Target (CsgBAC operon transcriptional regulatory protein, from Eubacteriales; possibly one domain of it): MVTLKEMEWNRINELLLEIYSMDNEHEIADRFLKIIRGLIPYSQGFILMSSEENEINAENSSFINISEKMKNLYIDHFYKVDYINYIINDSSTLVFKDTEILENSLRVKSELYLGFLKPQNIEYGCGIIFIKEGNVLGVLNLFRSADLGDFSDRDIRILHLVKDHMTNIIHSLRKSSKSLGGRLSINFDELESYKLSKREKEIIQMMIQGLSNQDISDKYMISISTVKKHVYNIFTKIGINSRMQLLKIFGEQR
Starting binder, a 92-residue minibinder: SRRRSSARSRALLRRLKRLVKEFIKVLVAARDDDDDDEETREELEELVEEALSLIKQLLSNKDATNPNGRVRLKFRYRFIEDALERIRRRRR

This is the structural model for those sequences.
């Protein structure tokens, strides 16, 4: 049985408090990777966030200590040949350790190892598959160079402890976005049901056109603080919390 | 009836694990030769088509795996399907 020290429990608690306060998948992924490194030392890592089509959403994903070249190679090529995506050791297992999934004699000959892992001095890996309500939400991979040694039972225990929290946070955020995303499939006629003022509709049009709060402030001859208040009221009425969500609502308007 | 269905599902899962492992072995061997011969390509295609068939059989029985297992099977189906497309493209 693996027992964690009080300091490790405190760090897990601090990690969860940080993650639960966030509303952006990329920030969640980036902060998780940075904070978990103090609990589980690793040389490189990433969290890949899925899209609605179960493909990688690169903008929502985060990579630590992996060059842009290798990031792009993984997304465009190695993802498709990553043996973790093919192997079914236990179809219910969501926390994995690379050395327990594929025999080492095969692993070191695989395209993933020779083309992605070995060139980056990666010898060991572990991770989490985030699954909720019939969907793969994403995957975490932590990697280690040979000099750090393989991931321990303690490291795997920590991943088990945070797995459901991360899954729930990502799912909850997507559930809110998907509810709004369902509204994004709705034409302008449904926009009228939000009871937006004439001024608010005009501001939406300008935000969709890419105008900044300063541009809006200048056009209406009102303070930036007044513009921010209008933007806040618009977001509240529509049920969104960012310009990115607004642009997703109207991104297909040409 | 449920016990027999479960035994059949476990057998299908074991067979699927073996097929995926064999697929990886053939891919590794083909890469070592740096040779794209038709016999190797045909073997890869047969392994992938059988794996897809087994996954379909497992998915048709909602009791074959738990809910997480079903999601992983659907996810793997897509990756194996993409692998089949890549194998077929190389024949040209």
């Amino acid at each position: 049985m693996v027992t964690l020290k009080e300091m490790e429990w405190n760090r897990i608690n601090e990690l969860l408090l940080e993650i639960y306060s966030m509303d952006n998948e990329h920030e969640i992924a980036d902060r998780f990777l940075k904070i978990i490194r103090g609990l589980i030392p690793y040389s490189q890592g990433f969290i890949l966030m899925s899209s609605e089509e179960n493909e990688i959403n690169a903008e929502n994903s985060s990579f630590i200590n992996i060059s842009e070249k290798m990031k792009n190679l993984y997304i465009d090529h190695f993802y498709k040949v990553d043996y973790i995506n093919y192997i079914i050791n236990d179809s219910s297992t969501l926390v994995f350790k690379d050395t327990e999934i594929l025999e080492n004699s095969l692993r070191v000959k695989s395209e993933l190892y020779l083309g992605f892992l070995k060139p980056q001095n990666i010898e060991y890996g572990c991770g989490i598959i985030f699954i909720k309500e019939g969907n793969v939400l994403g995957v975490l991979n932590l990697f280690r160079s040979a000099d750090l040694g393989d991931f321990s039972d303690r490291d795997i225990r920590i991943l088990h402890l945070v797995k459901d929290h991360m899954t729930n946070i990502i799912h909850s955020l997507r559930k809110s976005s998907k509810s709004l995303g369902g509204r994004l499939s709705i034409n302008f006629d449904e926009l009228e049901s939000y009871k937006l003022s004439k001024r608010e509709k005009e501001i939406i049009q300008m935000m969709i056109q890419g105008l900044s709060n300063q541009d809006i402030s200048d056009k209406y001859m009102i303070s930036i603080s007044t513009v921010k208040k209008h933007v806040y009221n618009i977001f509240t009425k529509i049920g969104i919390n960012s310009r990115m969500q607004l642009l997703k609502i109207f991104g297909e308007q040409r | 009836s449920r016990r027999r269905s479960s035994a059949r599902s476990r057998a299908l899962l074991r067979r699927l694990k073996r097929l995926v492992k064999e697929f990886i072995k053939v891919l590794v061997a083909a890469r070592d030769d740096d040779d794209d011969d038709e016999e190797t390509r045909e073997e890869l295609e047969e392994l992938v088509e059988e794996a897809l068939s087994l996954i379909k059989q497992l998915l048709s029985n909602k009791d074959a795996t738990n809910p997480n297992g079903r999601v992983r099977l659907k996810f793997r189906y897509r990756f194996i399907e993409d692998a089949l497309e890549r194998i077929r493209r190389r024949r040209r």

The site on the target combines a helical stretch from Tyr79 to Tyr86, the loop that follows it through Leu94, a second helical region around Leu106, Lys109 and Glu111, and strand residues Ile129, Ile131, Asn135 and Val136, with the loop at Glu53 to Glu55 alongside. It offers greasy and aromatic surface, exposed backbone, and charges of both signs. The structures here are computed, and every effect on binding is a model's presumably reasonable guess, not a measurement. The model does not settle on a placement for the starting binder, which serves as the first running best.

The first mutant is Arg31Lys/Asn68Lys, with one swap in the binder's helix 1 and one in its helix 3. It ranks lower than the starting binder, which stays the running best. Arg31Lys keeps a positive charge, while Asn68Lys adds one. Neither binder is placed reliably on the target, so no contact explains the drop.

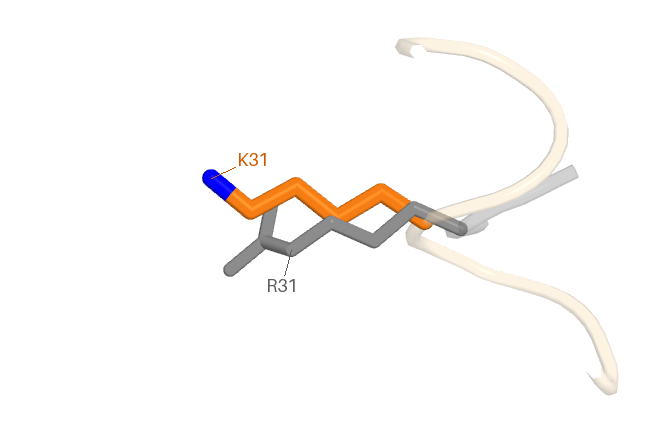
Arg31Lys in close-up, with the old side chain gray, the new one orange and the target's residues blue; no target residue is close enough to be drawn. Each close-up shows one of several predicted models, with close polar atoms joined by dashes; the description keeps to bonds found in a majority of the models.

Next comes Lys17Ala/Val20Glu, both in helix 1. This mutant also comes out behind in the prediction, and the running best is unchanged. One swap removes a positive charge, and the other replaces a greasy side chain with an acidic one. With no dependable placement before or after, the cause stays open.

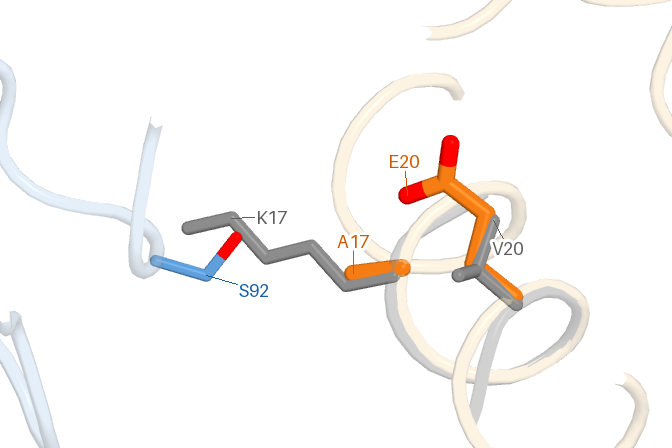
Lys17Ala and Val20Glu in close-up, with target residue Ser92.

Val71Trp puts a large aromatic side chain in helix 3. The swap is predicted to be harmful, so valine stays. Tryptophan is much bulkier than valine, but the model places neither version firmly, and the contacts cannot say whether size is the problem.

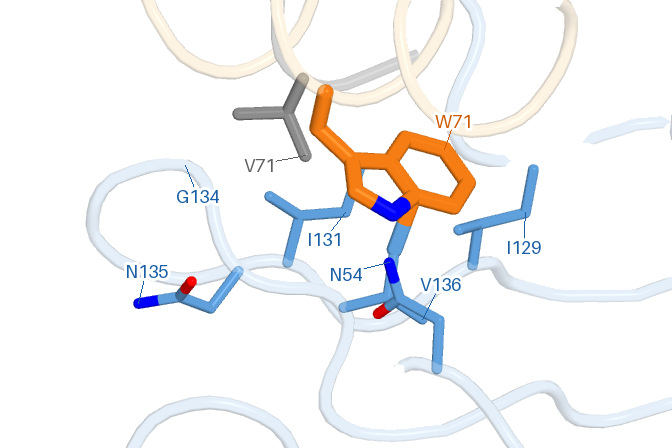
Val71Trp in close-up, with target residues Ile129, Ile131, Gly134, Asn135 and Val136 among those drawn.

Lys25Glu reverses a charge in helix 1. This mutant ranks higher and becomes the new running best. The binder now has a readable placement, in which Glu25 lies against the target's Leu106. That contact is with a greasy residue, so it does not show why a negative charge should be preferred here.

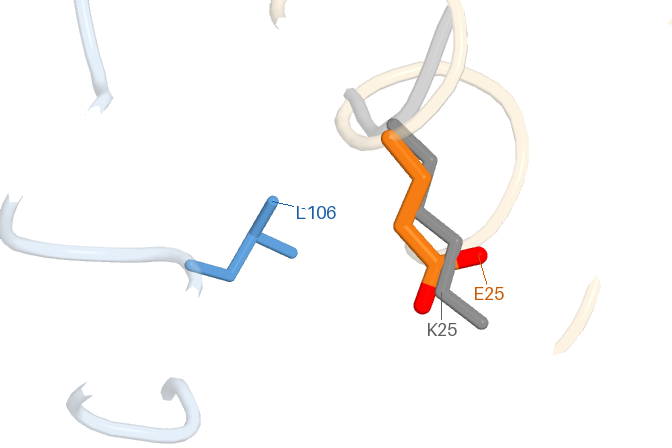
Lys25Glu in close-up, with target residue Leu106.

Arg72Leu, in helix 3, trades a long charged side chain for a greasy one. It is predicted to stabilize the complex by a large margin and is kept. In the running best, Arg72 hydrogen-bonds to the backbone of the target's Asp90 and Thr93 and rests on Leu94 and Ile131. Leu72 gives up those hydrogen bonds and nestles against Ile129 and Ile131. A likely reason is that an uncharged, greasy side chain suits this pair of isoleucines better. The gain comes even though the binder's Arg78 loses its contact with Asn54.

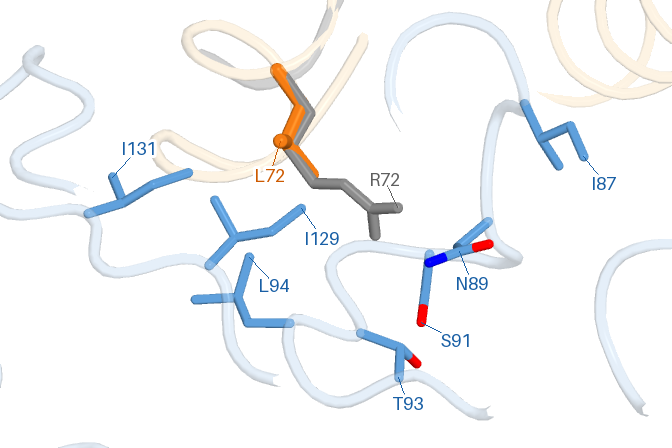
Arg72Leu in close-up, with target residues Thr93, Leu94, Ile129 and Ile131 among those drawn.

Glu25Phe/Arg86Tyr pairs a swap in helix 1 with one near the end of helix 3. The mutant ranks far lower and is dropped. Before the change, the binder's Glu25 touches Leu106 and its Arg86 hydrogen-bonds to the target's Tyr86. Afterward the model no longer places the binder reliably. Both swaps remove a charge, but since they were made together, the blame cannot be divided.

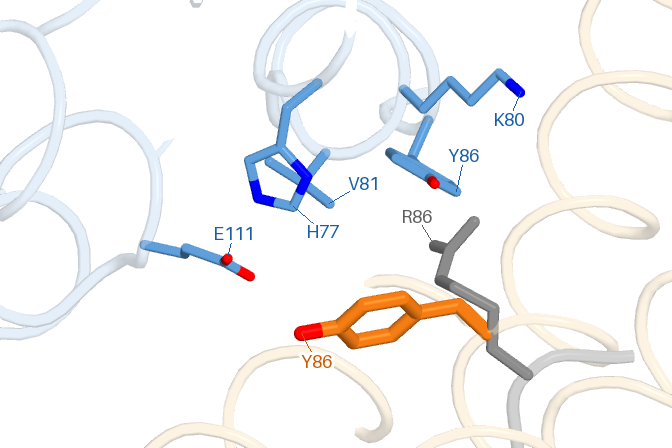
Arg86Tyr in close-up, laid onto the earlier design's pose, with target residues Lys80, Val81, Tyr86 and Glu111 among those drawn.

Phe79Gln replaces an aromatic side chain in helix 3 with a polar one. It is predicted to be strongly harmful, and phenylalanine stays. Phe79 sits against the target's Tyr79, Asn85 and Tyr86, whereas Gln79 reaches only Tyr83. The whole binder shifts: Arg76 loses its hydrogen bond to the backbone of Ile84, and Ile80 leaves Tyr86. New contacts from Lys21 to Leu106 and from Arg76 to Ile87 do not make up for this. Glutamine probably cannot replace the aromatic surface that phenylalanine offers to the two tyrosines.

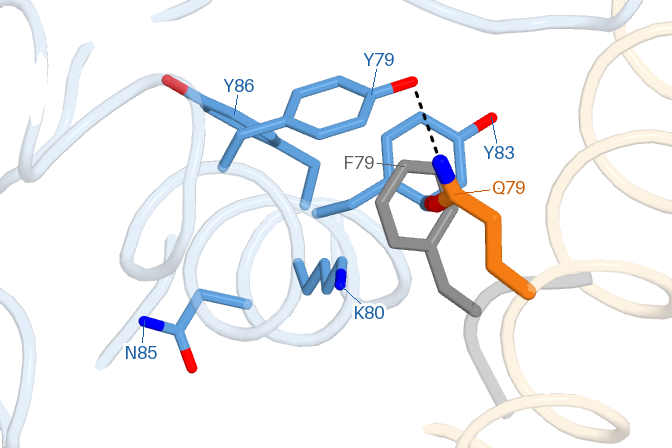
Phe79Gln in close-up, with target residues Tyr79, Lys80, Tyr83, Asn85 and Tyr86.

Asn66Leu/Arg78Ile changes the loop before helix 3 and a position within that helix. It comes out far behind in the prediction, leaving the running best as it was. Asn66 had a hydrogen bond to the target's Ser92, while Arg78 made only slight contact with Glu53 and Asn54. Once both are greasy, the placement is lost. Losing the polar partner of Ser92 may contribute, but the pair was never separated.

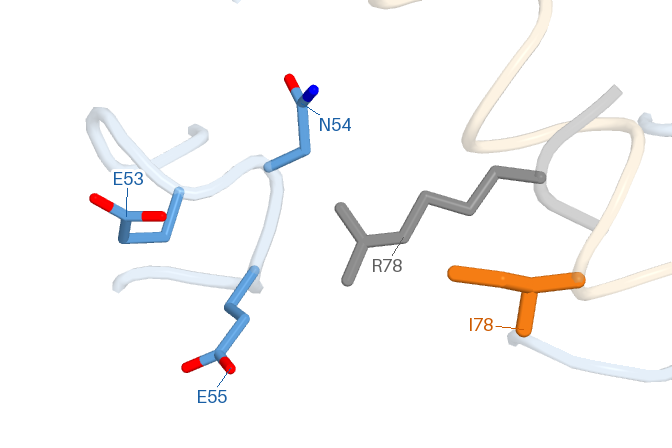
Arg78Ile in close-up, with target residues Glu53, Asn54 and Glu55.

Arg76Ile removes a charge from the middle of helix 3. This swap is predicted to destabilize the complex severely, and arginine is retained. Arg76 hydrogen-bonds to the backbone of the target's Ile84 and Ile87 and lies along Asn85, Tyr86 and Ile88. With isoleucine there, the model finds no reliable placement. The likely reason is simple: isoleucine's side chain cannot form hydrogen bonds.

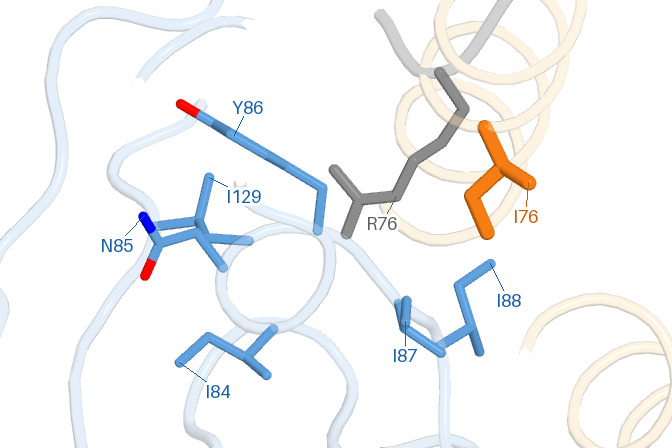
Arg76Ile in close-up, with target residues Ile84, Asn85, Tyr86, Ile87 and Ile88 among those drawn.

Val28Gln makes a greasy position in helix 1 polar. The mutant ranks far lower, so valine remains. Val28 has no lasting contact with the target in the running best, yet the glutamine version loses its dependable placement. The contacts do not explain so large an effect.

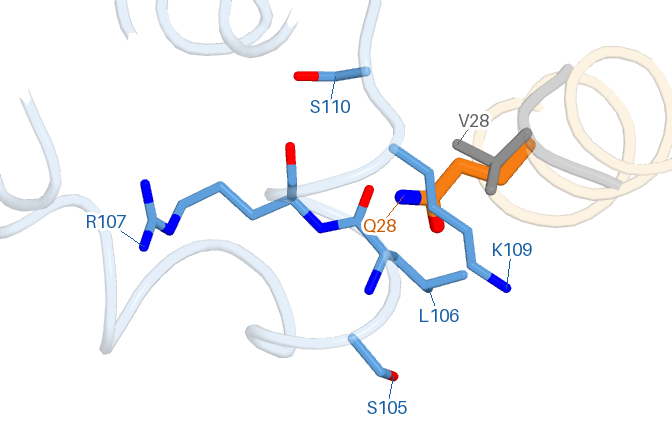
Val28Gln in close-up, laid onto the earlier design's pose, with target residues Leu106 and Lys109 among those drawn.

Ile24Leu/Pro67Asp joins a subtle change of shape in helix 1 to a new negative charge at the start of helix 3. Together the swaps are predicted to be helpful, and both enter the running best. Ile24 leans on the target's Ile87; Leu24 spreads lighter contact over Ile87, Leu102 and Leu106. Position 67 has no steady contact either way. The contacts do not account for the gain, nor show which swap brings it.

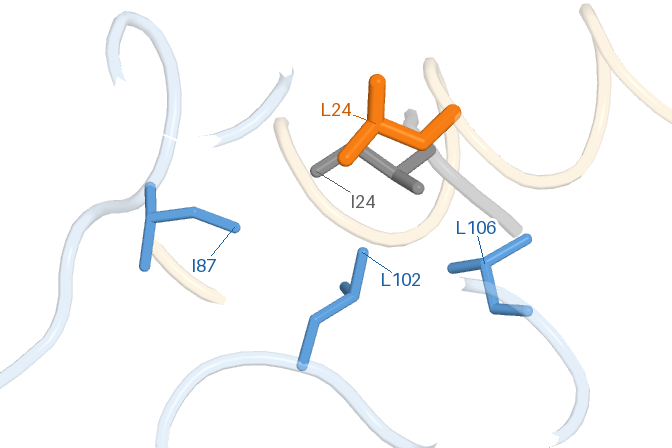
Ile24Leu in close-up, with target residues Ile87, Leu102 and Leu106.

Phe79Asn returns to the aromatic position in helix 3 with a smaller polar side chain. It is predicted to be very harmful, and phenylalanine stays again. Phe79 covers Asn54, Tyr79, Lys80, Asn85 and Tyr86, and its backbone hydrogen-bonds to the target's Tyr86. Asn79 keeps only Asn85 and Tyr86, though its side chain gains a hydrogen bond to the backbone of Asn85, and the binder's Ala83 now meets Tyr86. As with glutamine, the lost aromatic surface seems to matter more than the polar contact gained.

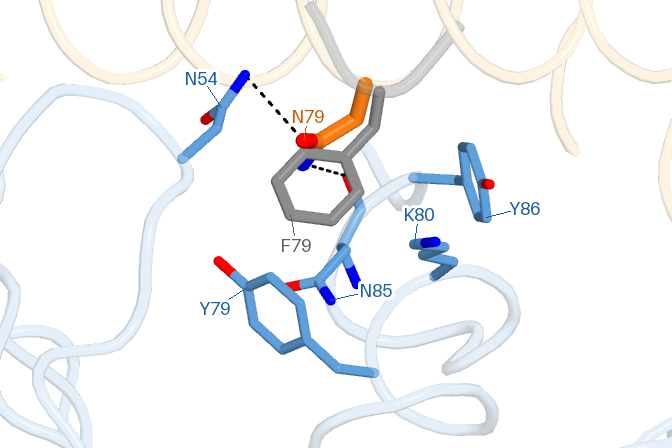
Phe79Asn in close-up, with target residues Asn54, Tyr79, Lys80, Asn85 and Tyr86.

Asp32Glu/Arg78Tyr lengthens an acidic side chain at the end of helix 1 and puts an aromatic one in helix 3. The mutant comes out ahead and becomes the running best. Asp32 had no steady contact, but Glu32 forms a salt bridge with the target's Lys109. Tyr78 keeps Arg78's contact with Asn54 and adds Lys80. Glutamate's extra length and the removal of a positive charge near Lys80 are both plausible reasons, though their shares are unknown.

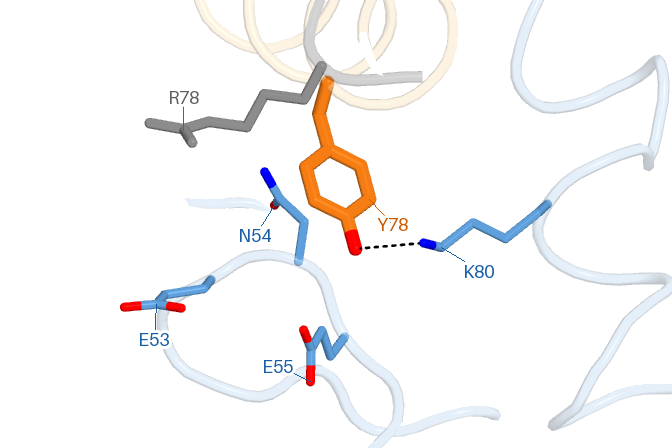
Arg78Tyr in close-up, with target residues Glu53, Asn54, Glu55 and Lys80.

Val71Gly/Phe79His trims one helix 3 position and changes the ring at another. This mutant ranks lower, and neither swap is kept. Val71 sits against Ile131, Gly134 and Asn135; Gly71 makes only faint contact there. His79 gains a hydrogen bond to the target's Tyr79 but loses Lys80 and the backbone hydrogen bond to Tyr86. Tyr78 and Asp82 also lose their contacts with Lys80, while Asn68 gains Ile131. Less greasy surface is a plausible cause, but the two swaps cannot be judged separately.

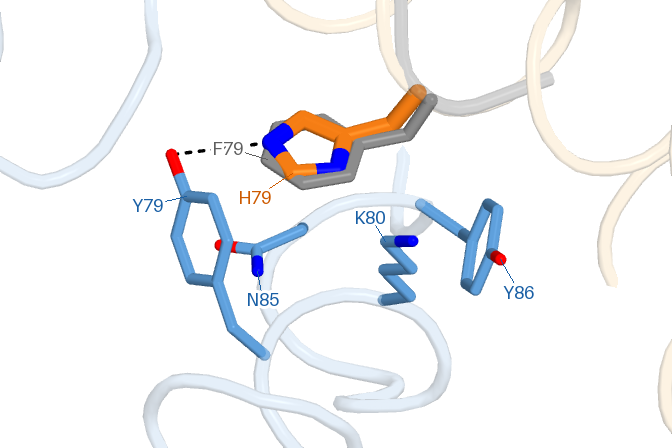
Phe79His in close-up, with target residues Tyr79, Lys80, Asn85 and Tyr86.

Lys74Arg exchanges one positive side chain for another in helix 3. It is predicted to be harmless, ranking about level with the running best, which stays as it was. Lys74 has no steady contact, and Arg74 merely grazes Gly134. With the charge unchanged and so little contact, a neutral result is unsurprising.

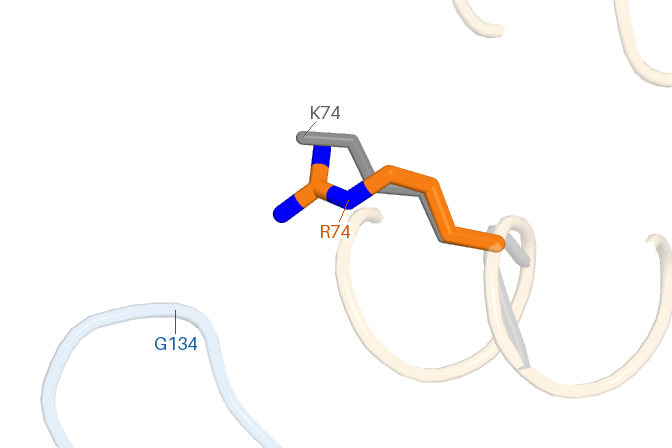
Lys74Arg in close-up, with target residue Gly134.

The overall best is therefore the Asp32Glu/Arg78Tyr mutant, which also carries Lys25Glu, Arg72Leu, Ile24Leu and Pro67Asp. It is predicted to rank far above the starting binder, with a confidently modelled interface.

Final binder: SRRRSSARSRALLRRLKRLVKEFLEVLVAAREDDDDDEETREELEELVEEALSLIKQLLSNKDATNDNGRVLLKFRYYFIEDALERIRRRRR

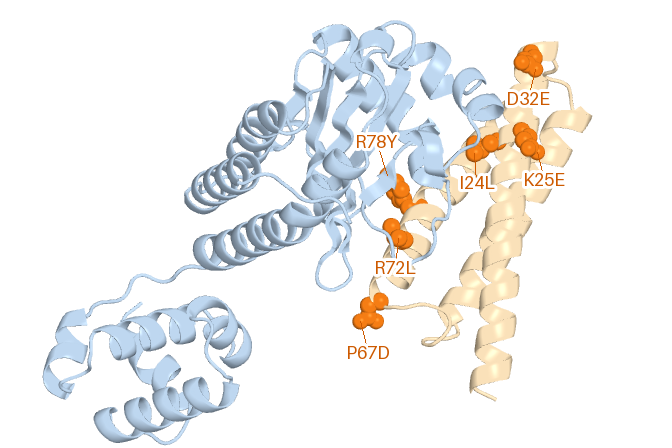
The whole final complex, with the target pale blue, the binder pale orange, and the side chains that differ from the start shown as orange spheres.

What the predictions favor for this target is a helix 3 that carries most of the interface, with helix 1 in support. Position 79 wants phenylalanine against Tyr79, Lys80, Asn85 and Tyr86: glutamine and asparagine each rank far lower, and histidine ranks lower alongside Val71Gly. Position 76 wants arginine, whose side chain hydrogen-bonds to target backbone, and isoleucine is best avoided. Position 72 wants a greasy side chain such as leucine against Leu94, Ile129 and Ile131, rather than arginine. Valine is the safest choice at 71, although tryptophan was tried before any reliable placement existed and glycine only with a second swap.

In helix 1, position 28 favors valine over glutamine; in the final model it meets Leu106 and Lys109. Position 25 favors glutamate over lysine, despite lying near the target's like-charged Glu103. Glutamate at 32 pairs with Lys109, and tyrosine at 78 covers Asn54 and Lys80, but their benefit is known only jointly. Keeping Arg86, which hydrogen-bonds to the target's Tyr86, also looks prudent, though it was tested only together with position 25. The main things to avoid are polar replacements for the aromatic side chain at 79 and the loss of the arginine at 76.